Shaping a minibinder to a CopZ zinc binding domain-containing protein

A methionine at the end of a short helix marks this site, offering a flexible, oily side chain for a binder to close around. Leucines and histidines lie nearby, and beyond them are loops rich in cysteine and charged residues. The target is a CopZ zinc binding domain-containing protein from a Nitrospirota bacterium, possibly one domain of it.

Target sequence: MSDCCSISESTAPEPVKTSSKANCVSCGAVSLPVERLTLLHQLKHPQLMNIPEVSFHFCVEPDCDLVYFGDDKTVYRRNDLRQDVGQKSTNPDRTLCYCFDVKQSNVLEERKMTGQSESKNFVMEQVKLKRCACDTRNPSGQCCLKDFPKN

Starting binder: YKVKYSEKQAEKLLRELQRNFEKYEPKIKHFKNYKEFKEYVEEAQEYVREQLREIRKEKKKKKKKN

Predicted starting complex, target first:
Amino acid sequence: MSDCCSISESTAPEPVKTSSKANCVSCGAVSLPVERLTLLHQLKHPQLMNIPEVSFHFCVEPDCDLVYFGDDKTVYRRNDLRQDVGQKSTNPDRTLCYCFDVKQSNVLEERKMTGQSESKNFVMEQVKLKRCACDTRNPSGQCCLKDFPKN
Amino acid sequence: YKVKYSEKQAEKLLRELQRNFEKYEPKIKHFKNYKEFKEYVEEAQEYVREQLREIRKEKKKKKKKN
């Protein structure tokens, strides 16, 4: 009865508070929470005075112009941030790790040359040692390793 | 627009920016891109200080007796 193709979520609670994820208000992508700390270091300075005290999420969809969206429907777009968002860039030289300035081209060239990426290995080691500051440096506020190209 | 709200937010924001910088500086001081991080924080603080000065200036104009 609950498996009717027209209503697949009728049995699920609507647990906004019990889930750390939310759907992007523009594109619908399931998106990850992001803290105020991150916004304070990523938004252009005029935006800083007006950040509402609500929960925010980082939109994970590369083709979506939204970067942050809040529970009150406040949105910040790519142009509201101080830097390019590598997760939303088509530039081959897009940043993968903001803490150590590792670009996609660095990783791909290294893999082509030797079969592995020294830059990625270095970042992995720094993460293990707790030497990253992704919560202020990465627009997503998350560990940058998940944004590295697979293989 | 509301002075109490804007001034209080500006003061809180300055404290947040300073506290966050002090927390992360020892960790990132050795990074080649440390200067860029420091500059972003300093520019944010200066912007907020300018806003705070303007808010306080408007309050003084309202309180002056002449």

Every structure and binding effect described here is computed, and none is measured. The binder has 66 residues, forming two helices joined by a loop. Each mutant is made from the incumbent, the best design so far, and compared with it. Target residues are always labelled as such; all others belong to the binder.

Mutant 1 combines L13→A, H30→K and N33→G, and predicted affinity decreases sharply. No reliable pose emerges. In the incumbent, L13 on the first helix rests against target L40, L48 and M49, while N33 in the loop hydrogen-bonds to target R137 and the backbone of target Y98 and C99. Trimming either could be costly.

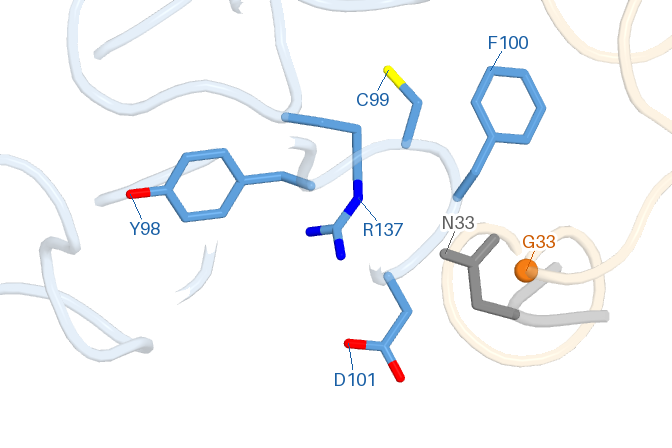
N33→G near target Y98, C99 and R137, with the old side chain gray, the new one orange and target residues blue. Dashes in these pictures mark polar contacts in a single prediction; some don't hold up in repeat predictions, and the text doesn't count them.

With N20→V, E43→H and Y47→R, mutant 2 shows a decrease in predicted affinity, and its placement is uncertain. The substitutions remove N20 from beside target L37 and H41, an acid paired with target R82, and a ring lying on target H45 and P46.

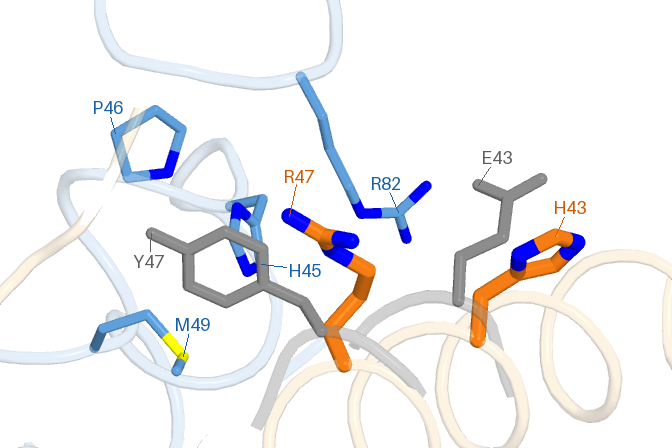
Y47→R and E43→H near target H45, P46 and R82.

Mutant 3 carries K4→E, F31→Q, N33→G and V41→A. Predicted affinity increases, and it becomes the incumbent. F31 leaned only on target F100; Q31 keeps that contact, adds target C99, and hydrogen-bonds to target R137 and the backbone of target R131. G33 gives up the asparagine's bonds, but the K32 backbone now bonds to target R137. An amide plausibly suits this polar surface, while positions 4 and 41 barely participate. Evidently N33→G can be tolerated, at least in this company.

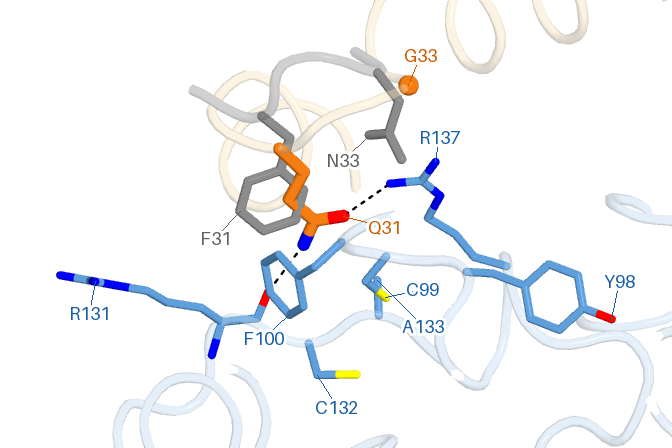
F31→Q and N33→G near target C99, F100, R131 and R137.

E16→R and K32→R, in mutant 4, bring a large decrease in predicted affinity, with no dependable pose. E16 formed a salt bridge with target R36, so arginine here may turn attraction into repulsion. K32→R keeps its charge near target F100 and D101.

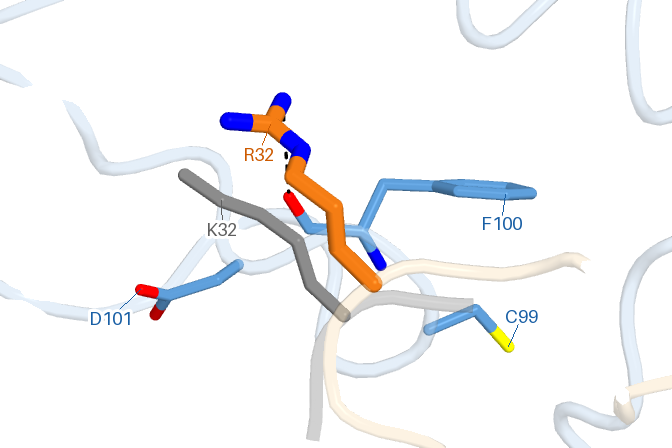
K32→R near target C99, F100 and D101.

For mutant 5, with Y5→L, Q31→F and Y47→L, predicted affinity decreases steeply and the binder cannot be placed with confidence. Phenylalanine cannot make the side-chain hydrogen bonds of Q31, and both lost tyrosines touched target M49.

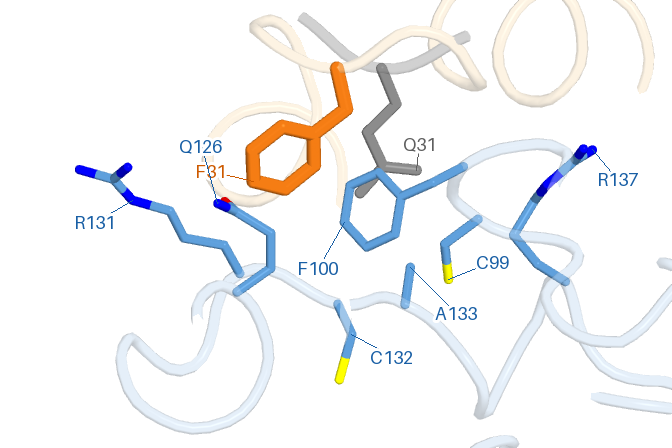
Q31→F near target C99, F100, R131 and R137.

Mutant 6 introduces K27→D, Q31→Y, Y40→Q and A44→Q, and the decrease in predicted affinity is large. D27 abandons the lysine's contacts with target R131, C132 and A133. Y31 still bonds to target R137, but no longer to target R131. On the second helix, Y40 hydrogen-bonded to the backbone of target L40 and L43 and lay against target H41, H45 and R82; Q40 retains only the arginine. Q44 trades target H45 for target L40 and L48.

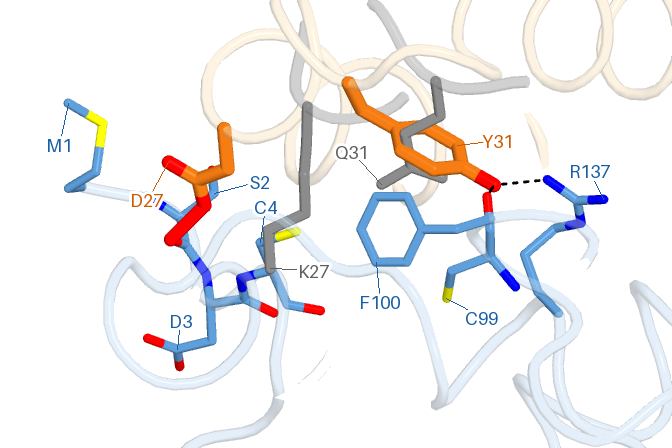
Q31→Y and K27→D, with target M1, C99, F100 and R137.

Mutant 7 pairs Y5→F with Y47→L. Predicted affinity decreases. F5, near the binder's N-terminus, keeps target M49 but loses target N50, and L47 no longer covers target P46. Proline rings stack well against aromatic faces, which leucine lacks.

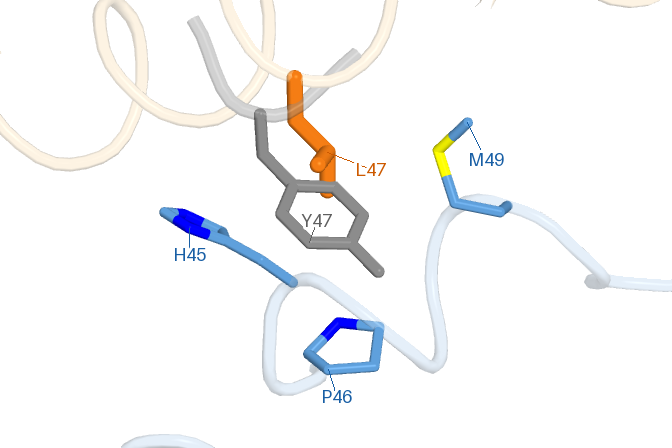
Y47→L near target H45, P46 and M49.

After K2→R and L13→S in mutant 8, predicted affinity decreases greatly. Position 2 has no lasting contact either way. S13 hydrogen-bonds to target R36 and the backbone of target L48, but loses the leucine's packing on target L48 and M49. Polar bonds seem a poor exchange for covering this nonpolar patch.

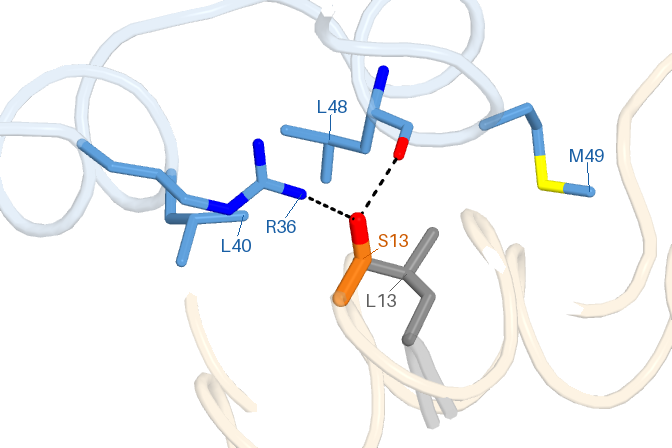
L13→S near target R36, L48 and M49.

Mutant 9 tries Y24→D, K32→M, A44→Q and Y47→W, with a large decrease in predicted affinity. Y24 touched target L37 and T136 and hydrogen-bonded to target D135. D24 keeps only the threonine, perhaps repelled by the other aspartate. M32 loses target D101 and the backbone bond to target R137, whereas Q44 and W47 retain their predecessors' partners.

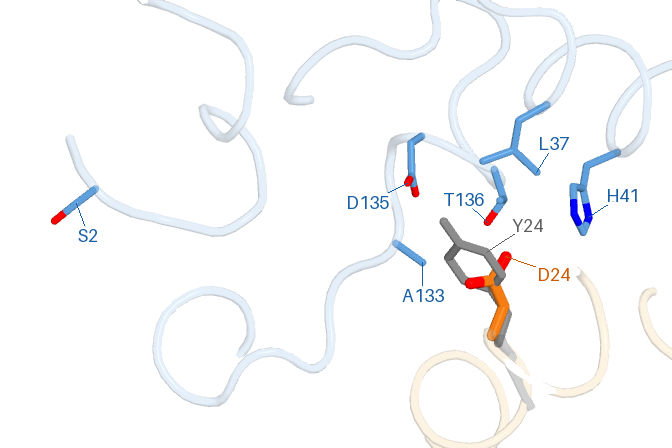
Y24→D near target L37, D135 and T136.

Y5→F, Q31→K and Y40→L make up mutant 10, whose predicted affinity decreases heavily. No credible pose is found. Leucine cannot offer the hydroxyl of Y40 to the target backbone, and K31 would put a positive charge near target R137.

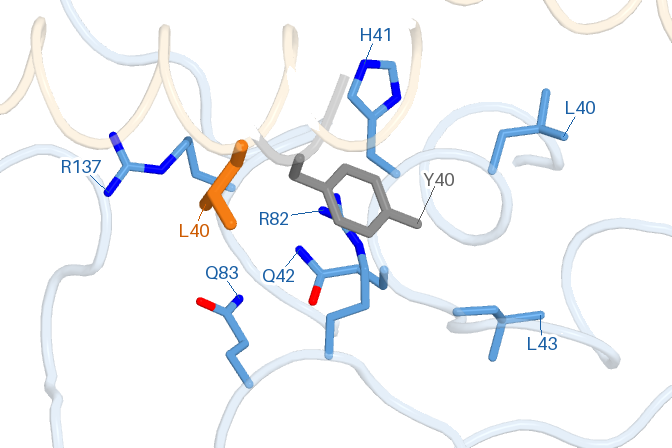
Y40→L near target L40, H41, L43 and R82.

In mutant 11, I28→E, Y47→F and Q51→E decrease predicted affinity. F47 and E51 keep the same partners. E28 gains a salt bridge with target R137 but gives up packing on it and on target A133. The ion pair may not repay the cost of stripping water from its charges.

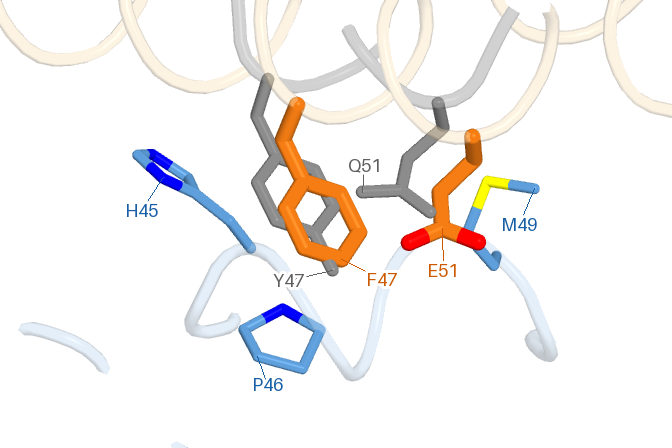
Y47→F and Q51→E near target H45, P46 and M49.

Mutant 12 has Y24→K and H30→K, and predicted affinity increases, so both are carried forward. K24 loses target L37 but replaces the hydrogen bond to target D135 with a salt bridge. K30 only grazes target F100. Nearby, K27 gains a bond to the backbone of target K130, and the loop backbone adds bonds to target C99 and R137. Together with mutant 9, this suggests that position 24 favors positive charge.

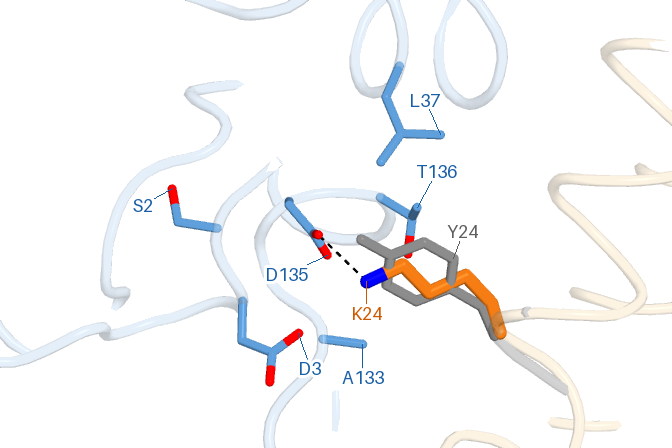
Y24→K near target L37, D135 and T136.

Mutant 13 combines Y5→Q, Y40→N, E43→T and Q51→V. Predicted affinity decreases sharply, and the binder sits differently. Q5 and T43 hold no steady contact, V51 moves from target M49 to target H45, and N40 meets target T136 and R137. The lost tyrosines may have helped fix the orientation.

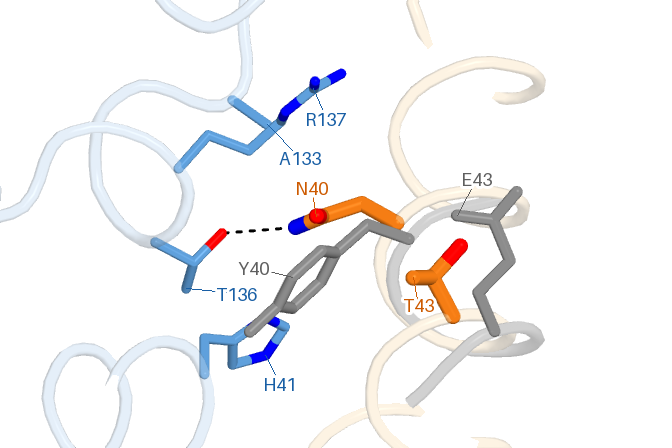
Y40→N and E43→T near target H41, T136 and R137, with the old binder laid onto the new pose.

With K12→R, A41→V and Q45→I, predicted affinity increases, and mutant 14 takes over as incumbent. R12 and I45 have no steady target contact, and the restored V41 just brushes target H41. These contacts do not explain the gain.

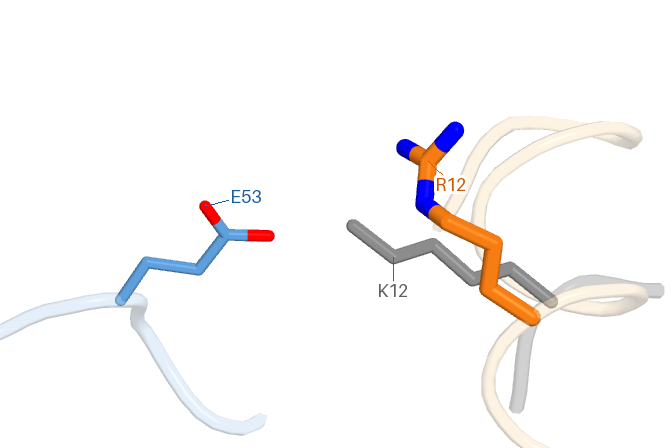
K12→R near target E53.

Mutant 15 carries Y5→F, F37→G, E43→H and Y47→D. A large decrease in predicted affinity follows, and the pose is unresolved. In the incumbent, Y5 now hydrogen-bonds to target R36 and the backbone of target I51, bonds that probably need its hydroxyl. Also removed are the rings of F37, on target H41, and Y47, on target H45, P46 and M49.

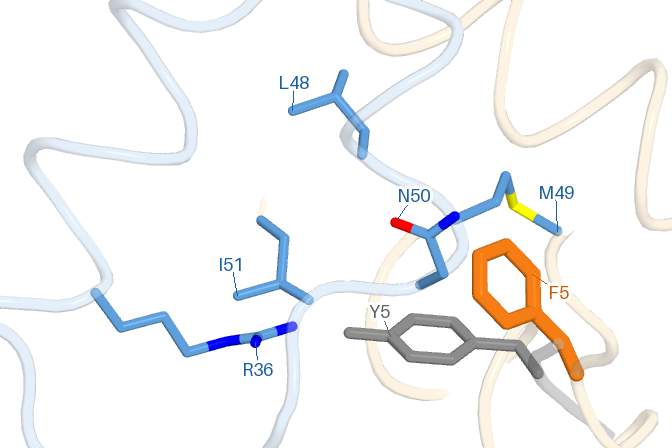
Y5→F near target R36, M49 and I51, with the mutant laid onto the earlier design's pose.

E4→Q, E16→D, K24→I and Y40→R give mutant 16 a steep decrease in predicted affinity. The salt bridges to target R36 and D135 both vanish: aspartate is apparently too short, and isoleucine is uncharged. R40 replaces the tyrosine's network with only a backbone bond to target R82.

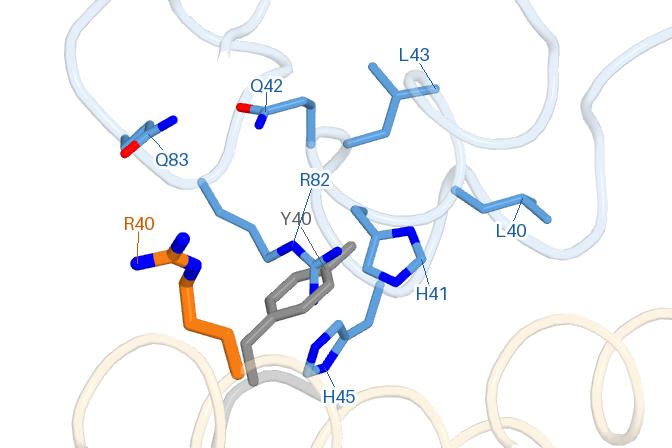
Y40→R near target L40, L43, H45 and R82.

Mutant 17 makes R12→K, N20→D and K62→L, and predicted affinity decreases. D20 adds a hydrogen bond to target H41, and K12 pairs with target E53 but approaches the like charge of target R36. L62 stays clear of the target. Meanwhile Y5 loses its packing on target M49 and N50 and its bond to target I51, which may outweigh the additions.

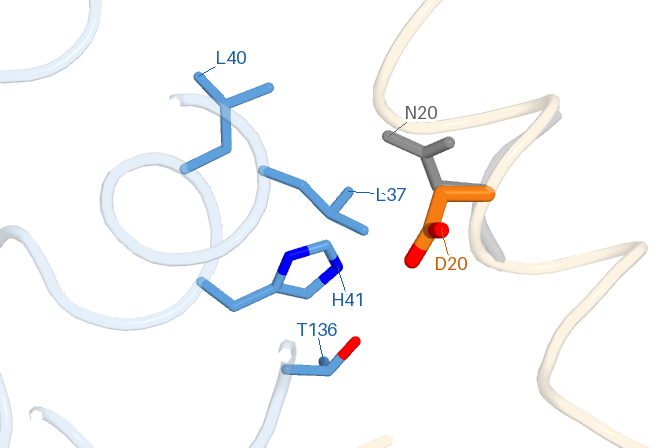
N20→D near target L37 and H41.

For Y5→F, Q31→S and A44→V, in mutant 18, the decrease in predicted affinity is large. The pose shifts, F5 disengages, and the short S31 keeps only target F100. V44 scarcely meets target H45, against which alanine fitted closely, so its branching may crowd the interface. L13 also leaves target L48 and M49.

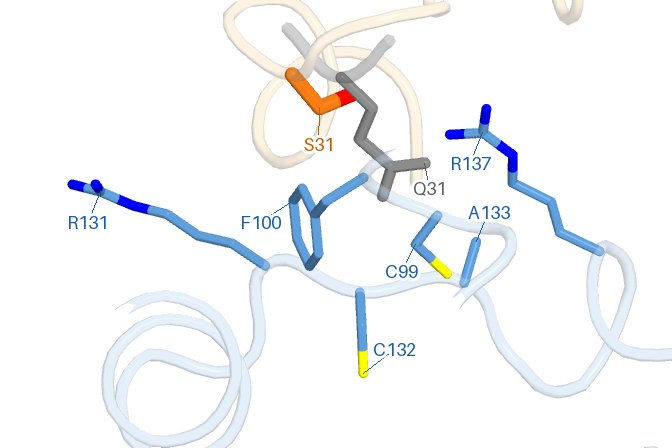
Q31→S near target F100, R131 and R137.

Mutant 19 brings V3→I, K27→R, K32→L and E43→F. Predicted affinity decreases greatly, although most contacts survive and R27 adds a bond to the backbone of target C132. L32 loses target D101, removing a positive charge from beside an acid, but the contacts hardly account for so large an effect.

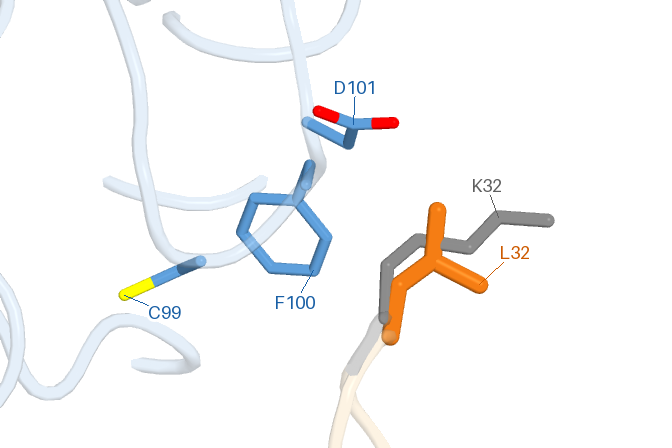
K32→L near target C99, F100 and D101.

The best design overall is mutant 14, with a confidently modelled interface and predicted affinity far above the start. It retains K4→E, K12→R, Y24→K, H30→K, F31→Q, N33→G and Q45→I.

Final binder: YKVEYSEKQAERLLRELQRNFEKKEPKIKKQKGYKEFKEYVEEAIEYVREQLREIRKEKKKKKKKN

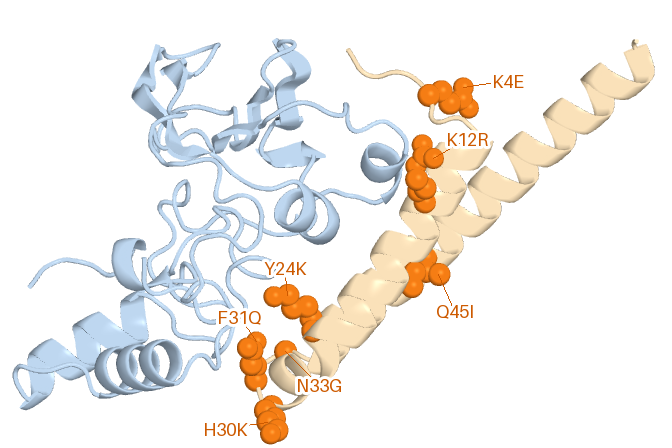
The final complex, with the target pale blue, the binder pale orange and side chains that differ from the start as orange spheres.

Because substitutions always come in groups, the preferences of individual positions remain inferences. Around target L48 and M49, the predictions favor nonpolar cover from L13, supported by tyrosines at 5 and 47. Near target H41 and H45, they favor Y40, whose ring can pack while its hydroxyl reaches the backbone, with F37 and a small A44 alongside.

On the polar surfaces they favor matched charge and adequate reach: E16 for target R36, K24 for target D135, and K32 beside target D101. Q31 supplies an amide for target R137 and the backbone of target R131, with K27 and a nonpolar I28 close by. The predictions argue against shrinking the packing residues, stripping the hydroxyls from Y5 and Y40, facing a target charge with its like, and trading nonpolar contact for an extra polar bond.